Editing a minibinder against an alpha-D-phosphohexomutase C-terminal domain

The target was the alpha-D-phosphohexomutase C-terminal domain-containing protein from a Gemmatimonadota bacterium.

Target sequence: MARSRQPLARIVGRLPQYTIEKHKVSDVDDDDLQRAIRQLIEHYPGAERHPVEDGVKLYIEGGRKCPWIHLRPSNTEPVVRIIAESASADQARQLCDLAAKGLQG

Starting binder sequence: SDEEERRRRNARIRARYQRRIDGIQARKARIKRALRQFAARNGEGSAATRRAKAIASARLRRLISRIRILKQLMAIYAQ

Modelled complex:
Amino acid sequence: MARSRQPLARIVGRLPQYTIEKHKVSDVDDDDLQRAIRQLIEHYPGAERHPVEDGVKLYIEGGRKCPWIHLRPSNTEPVVRIIAESASADQARQLCDLAAKGLQG
Amino acid sequence: SDEEERRRRNARIRARYQRRIDGIQARKARIKRALRQFAARNGEGSAATRRAKAIASARLRRLISRIRILKQLMAIYAQ
């Protein structure tokens, strides 16, 4: 059988393209975090909450791969960091924007 | 029993702390709402809005700190 040798750049190009978006929201506390989580689940009722060591991670479509969003509170400052990953840059940004709106009330 | 009496006393204490927390949360919400209204009237990126955000941030940080302390005190009486 002919063995397919592909350059690394071509192999990487076949992998799913994922976008990670990061936001930081200041002057927020745990009550704001819980509100943001509730609002995300209301908007995405199929979301699966996954316990993590820092904050809350949601798999938006119930899967473990993508899209997901992670809201991570700071231990020392009234700040929550938002990280979202999606195959769609627009969706990753929309997830972060929705989370930030929930945090800011 | 003594344990049941303690649990009832602790629940009353937690309720008092919770009422204080609720009041501070309402003040937080009013500050955030006032800032949003101010920014809408004066322009999100205006100098006036930037000054208002700095004032609000200082007040919000103090309120958030008070809530954290009250929750720590309330946790002493979790049982």

Nothing was tested at the bench, so all structures and effects on binding described here are computed predictions.

The first candidate carried Arg61Tyr, in the binder's second helix. The starting design could not be placed reliably on the target, so Arg61 had no known partner. Predicted binding was improved, and this became the running best. Tyr61 rested against the target's Pro78, and an aromatic ring on a proline plausibly offered a nonpolar foothold that helped the binder settle.

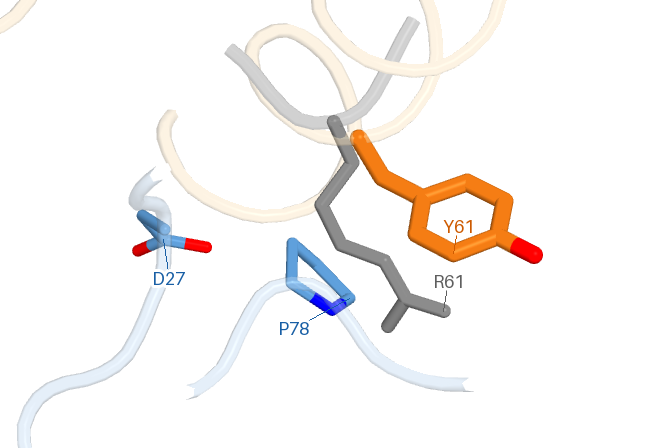
Arg61Tyr near the target's Asp27 and Pro78, with the old side chain gray, the new one orange and target residues blue. Here and below, any dashes link polar atoms that lie close in one sampled model; the text counts only contacts that most of the models share.

Next came Leu60Lys, replacing a neighbouring leucine that lay against the target's Asp27. The modelled interaction got much weaker. No dependable binding arrangement remained. Although lysine could in principle pair with aspartate, the leucine's compact shape seemed to matter more here.

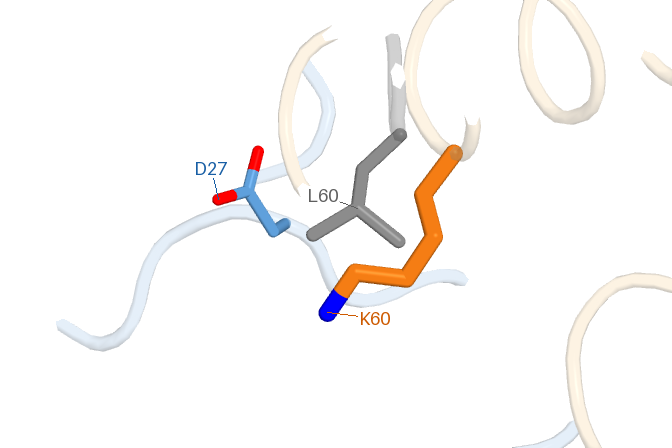
Leu60Lys beside the target's Asp27.

Arg36Phe changed a residue in the binder's first helix that only grazed the target's last residues, Gln104 and Gly105. Predicted affinity was far lower, and the binder's position became uncertain. So light a contact hardly explained this, though phenylalanine may have suited the polar chain end poorly.

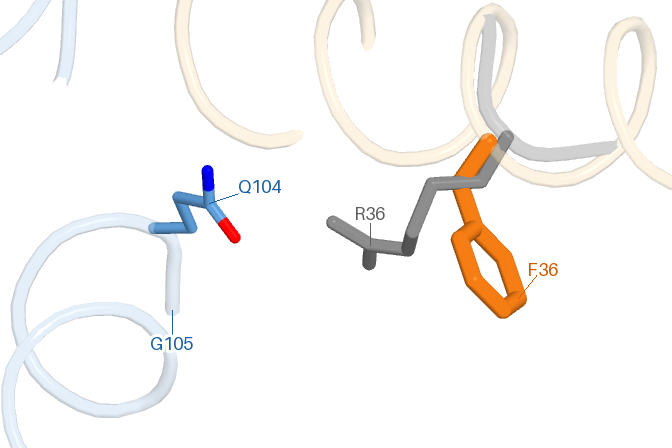
Arg36Phe, overlaid on the earlier pose, with the target's Gln104 and Gly105.

Leu60Phe put an aromatic ring where the binder's leucine met the target's Asp27. Predicted binding was sharply reduced, with no reliable placement. Taken with the lysine result, this suggested that the position needed leucine's particular size and shape, and that nonpolar character alone was insufficient.

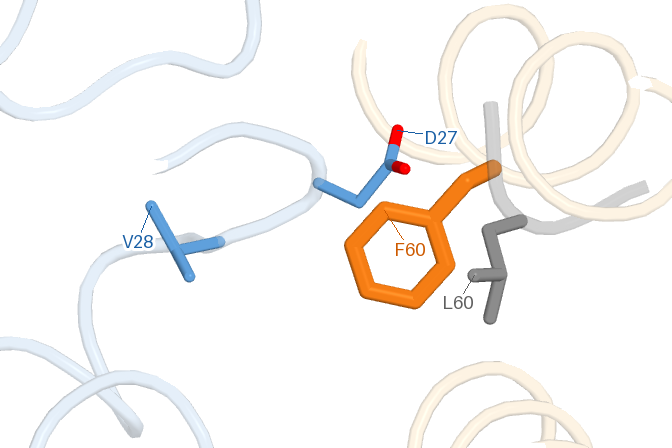
Leu60Phe with the target's Asp27 and Val28.

In the first helix, Lys28Arg replaced a lysine that formed salt bridges with the target's Asp29 and Asp32. The edit was expected to reduce affinity greatly. The complex lost its defined arrangement even though the charge was kept, perhaps because arginine's broad, flat tip could not fit where the small lysine amine had.

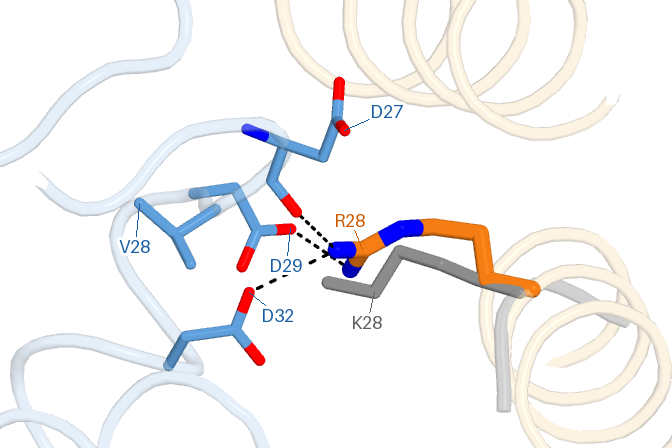
Lys28Arg among the target's Asp27, Val28, Asp29 and Asp32.

Ile67Val shortened a second-helix side chain that just brushed the target's Asp29. Predicted affinity was lower. Val67 made no lasting contact with the target, so the isoleucine's extra carbon may have supplied useful packing at the edge of the site.

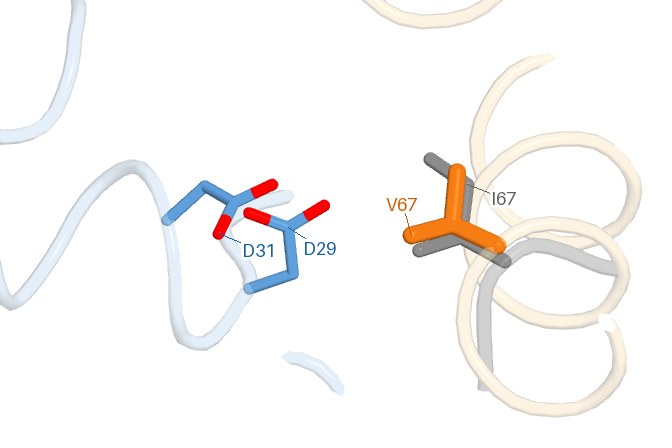
Ile67Val near the target's Asp29 and Asp31.

With Lys28Leu, a nonpolar side chain took the place of the binder lysine bridging the target's Asp29 and Asp32. The modelled interaction became far weaker, and no clear binding mode emerged. Leucine could form neither salt bridge. Alongside the arginine result, this implied a need for both lysine's charge and its shape.

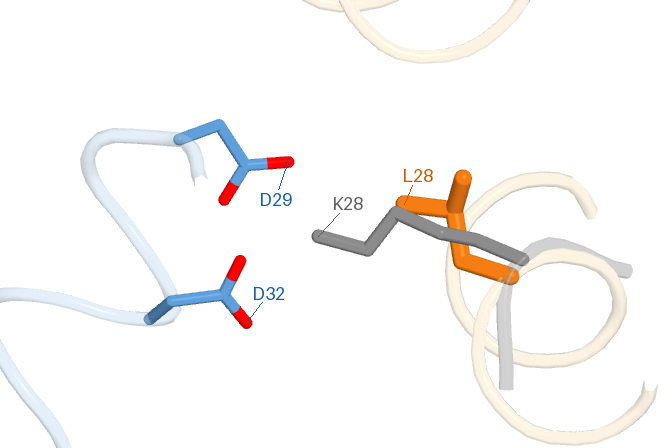
Lys28Leu, overlaid on the earlier pose, with the target's Asp29 and Asp32.

Ser57Arg exchanged a small second-helix residue, hydrogen-bonded to the target's Asp27, for a long, positive one. Predicted binding was greatly reduced. The binder no longer docked convincingly, possibly because a space suited to serine left too little room for arginine.

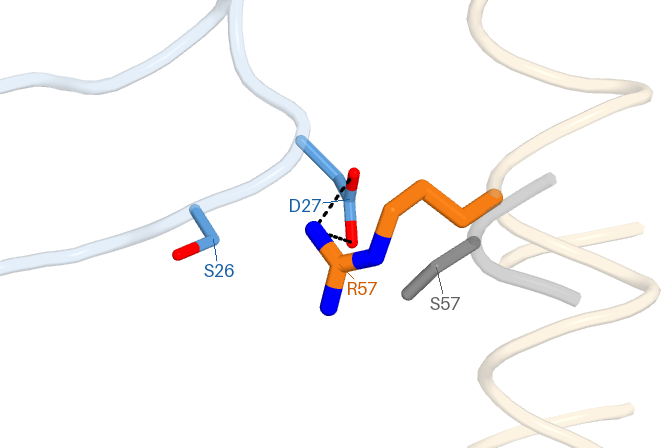
Ser57Arg beside the target's Ser26 and Asp27.

The next candidate, Ile67Arg, introduced a charge where the binder's isoleucine lightly touched the target's Asp29. Predicted affinity was much lower, and the binder had no settled position. Nearby aspartates evidently did not guarantee a place for arginine. As with valine, losing isoleucine's fit may have been the cost.

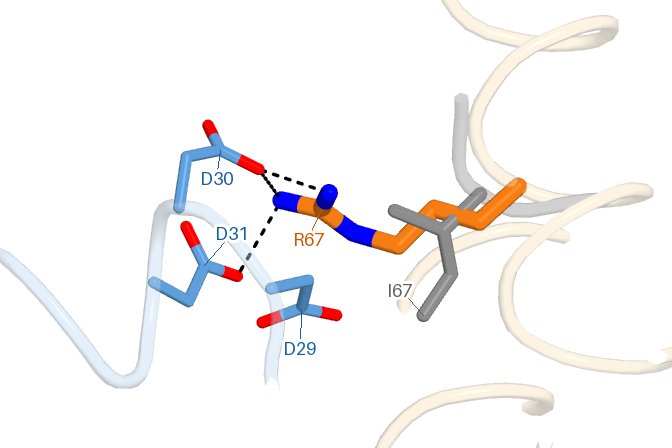
Ile67Arg near the target's Asp29, Asp30 and Asp31.

Lys32Arg altered a first-helix lysine that lay against the target's Asp27, hydrogen-bonded to its backbone and formed a salt bridge with the target's Asp32. This edit was expected to enhance affinity greatly, and it joined Tyr61 in the running best. Arg32 kept the hydrogen bond and salt bridge, while its packing shifted from Asp27 to the target's Gln104. Its wider tip, with more hydrogen-bond donors, probably spanned these partners well enough to outweigh the like charge of the target's nearby Arg35.

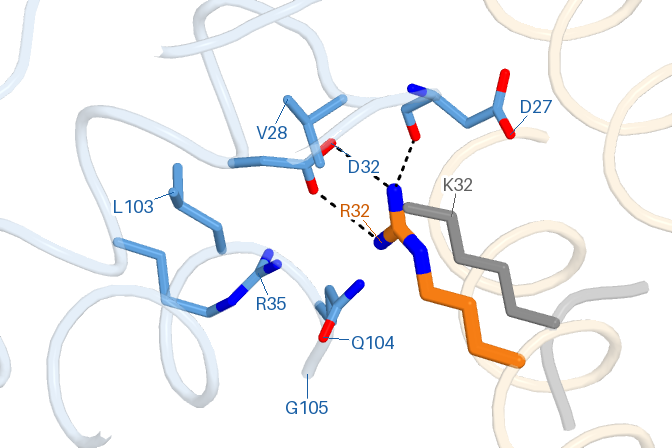
Lys32Arg with the target's Asp27, Val28, Asp32, Arg35 and Gln104.

On that new background, Ser57Asp replaced the binder serine that hydrogen-bonded to the target's Asp27. The modelled interaction got far weaker, leaving no trustworthy placement. The edit removed a hydrogen-bond donor and probably set two negative charges against each other.

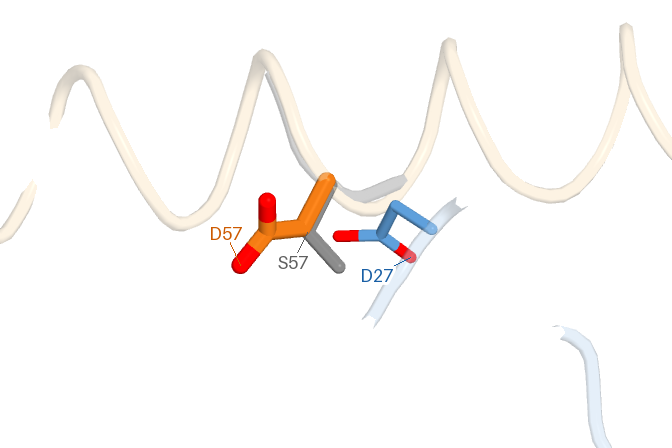
Ser57Asp, overlaid on the earlier pose, with the target's Asp27.

Ile64Lys changed a second-helix residue nestled against the target's loop residues Asp27, Val28, Asp29 and Pro78. Predicted binding was severely reduced. The pose became uncertain, which suggested that this spot called for nonpolar packing despite its flanking aspartates.

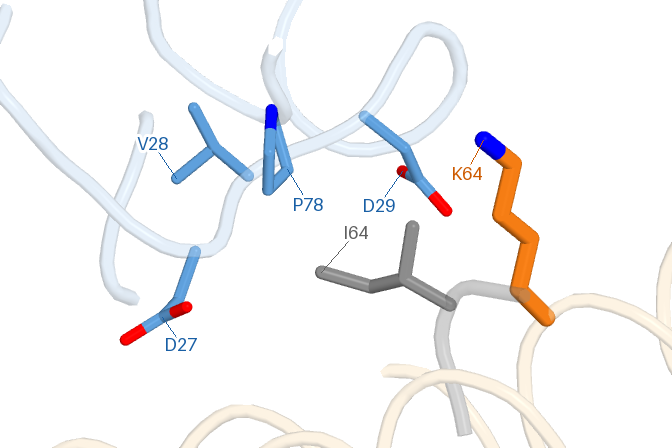
Ile64Lys with the target's Asp27, Val28, Asp29 and Pro78.

Ile64Leu swapped the same isoleucine, with its contacts to the target's Asp27, Val28, Asp29 and Pro78, for an isomer. Predicted affinity was lower. Leu64 still touched the other loop residues but missed Pro78. The binder's Tyr61 also lost Pro78, and its Gln25 lost a hydrogen bond to the target's Asp29. Moving the side chain's branch point apparently shifted how the whole binder sat.

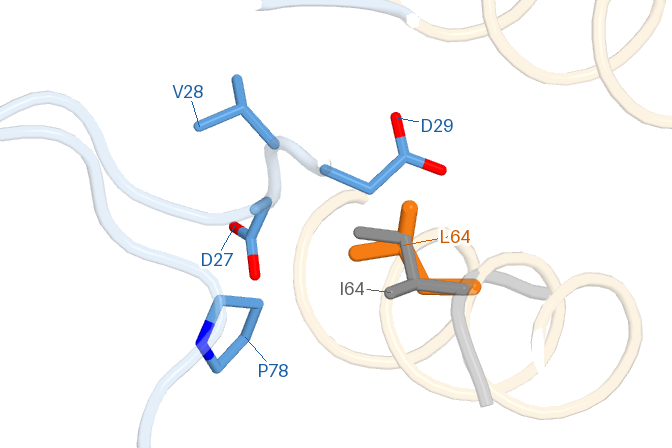
Ile64Leu with the target's Asp27, Val28, Asp29 and Pro78.

Ser57Arg was then tried with Arg32 in place, again replacing the serine hydrogen-bonded to the target's Asp27. Predicted binding was greatly reduced. This time Arg57 visibly packed against Asp27 and formed a salt bridge with it, but the binder's Tyr61 came away from the target's Pro78. Making room for the long side chain likely cost more than the ion pair returned.

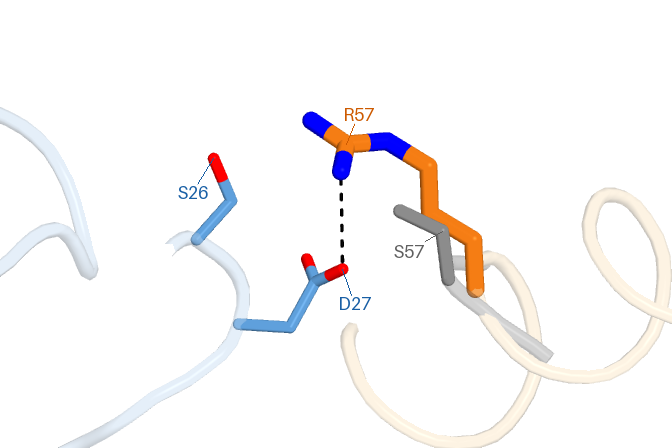
Ser57Arg on the Arg32 background, beside the target's Ser26 and Asp27.

Ile64His placed a polar ring where the binder's isoleucine lay against the target's Asp27, Val28, Asp29 and Pro78. The modelled interaction became much weaker, with no well-defined complex. The substitutions here together pointed to a need for a nonpolar side chain of isoleucine's shape.

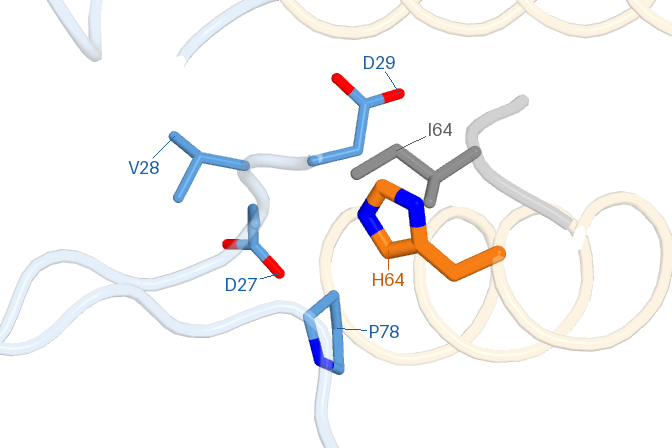
Ile64His with the target's Asp27, Val28, Asp29 and Pro78.

Arg32Glu reversed the charge of the binder arginine that engaged the target's Asp27 backbone, Asp32 and Gln104, close to Arg35. The edit was expected to reduce affinity drastically. The binder could not be placed reliably. Any attraction to the target's Arg35 was presumably outweighed by repulsion from its Asp32 and loss of the backbone hydrogen bond.

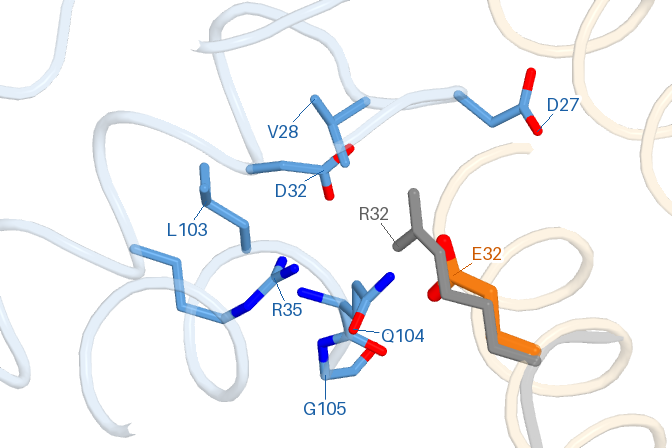
Arg32Glu, overlaid on the earlier pose, with the target's Asp27, Asp32, Arg35 and Gln104.

Gln25Glu modified a first-helix glutamine that hydrogen-bonded to the target's Asp29 and Asp31 and rested against the latter. Predicted affinity was far lower, and no convincing pose remained. The shape was nearly the same, so the likely cause was replacing a hydrogen-bond donor with a negative charge facing aspartates.

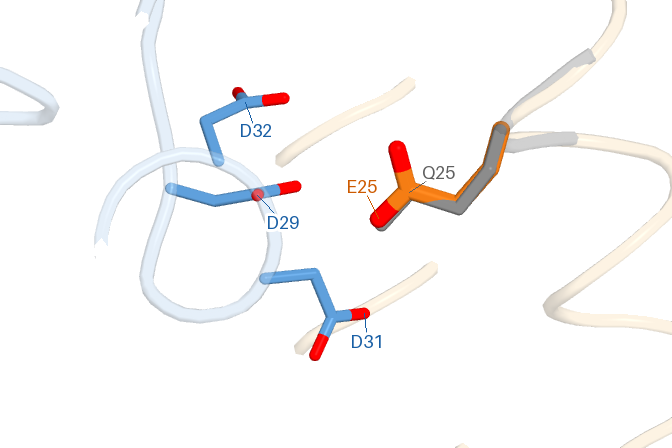
Gln25Glu, overlaid on the earlier pose, with the target's Asp29, Asp31 and Asp32.

Gln25Asn shortened that same link to the target's Asp29 and Asp31 while retaining the amide. Predicted binding was improved, and the edit was carried into the running best. Asn25 kept the hydrogen bond and packing with Asp31 but gave up Asp29. The contacts alone did not explain the gain, although a shorter side chain may have had less flexibility to lose on binding.

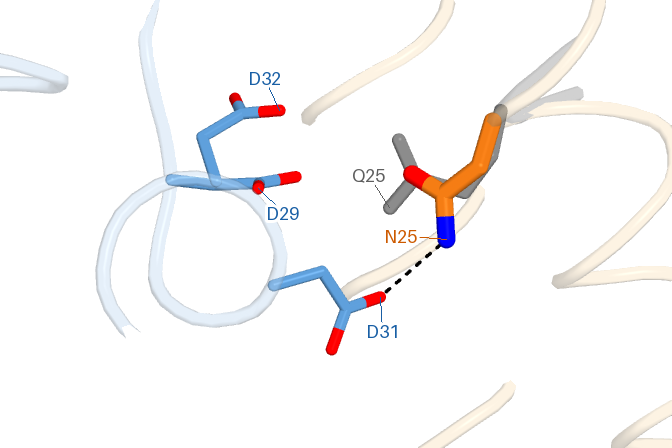
Gln25Asn with the target's Asp29, Asp31 and Asp32.

Arg32Gln put a neutral amide in place of the binder arginine contacting the target's Asp27 backbone, Asp32 and Gln104. The modelled interaction got much weaker, and the binder's placement became unclear. Glutamine removed the like charge beside the target's Arg35 but also the salt bridge, suggesting that positive charge and reach mattered more.

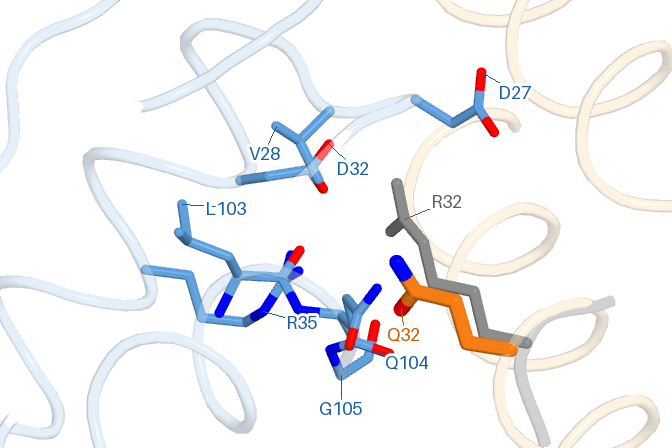
Arg32Gln, overlaid on the earlier pose, with the target's Asp27, Asp32, Arg35 and Gln104.

The best design overall combined Arg61Tyr, Lys32Arg and Gln25Asn. Its predicted affinity was far higher than that of the starting design, and its interface was modelled with confidence.

Final binder sequence: SDEEERRRRNARIRARYQRRIDGINARKARIRRALRQFAARNGEGSAATRRAKAIASARLYRLISRIRILKQLMAIYAQ

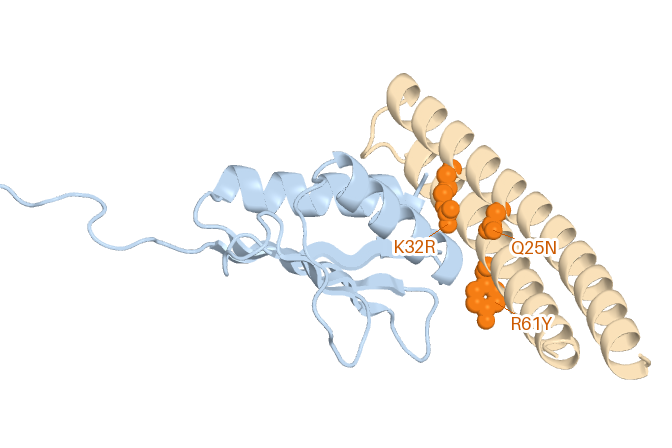
The final complex, with the target pale blue, the binder pale orange and the side chains that differ from the start as orange spheres.

The predictions favored a binder that gripped the target's acidic stretch from Asp27 to Asp32 with both helices. On the binder's first helix, they favored a short neutral amide at position 25 for the target's Asp31, lysine at 28 for its Asp29 and Asp32, and arginine at 32 for its Asp27 backbone, Asp32 and Gln104. The binder's Arg36, which ended up hydrogen-bonded to the Gln104 backbone, was also worth keeping.

On the second helix, the predictions favored close fit: a small hydrogen-bond donor at 57 and leucine at 60, both against the target's Asp27, and isoleucine at 64 against its Asp27 to Asp29 and Pro78. The binder's Lys71 formed a salt bridge with the target's Asp31 but was never varied. Tyrosine at 61 and isoleucine at 67 were preferred to the alternatives tried, though neither was among the final contacts.

The predictions argued against acidic side chains at binder positions 25, 32 and 57, against removing the positive charge at 28 or 32, and against new aromatic rings at 36, 60 or 64. They also gave no support to adding positive charge simply because the site was acidic, since doing so at 57, 60, 64 or 67 greatly reduced predicted binding. Even lysine and arginine were not interchangeable, with each preferred in its own place.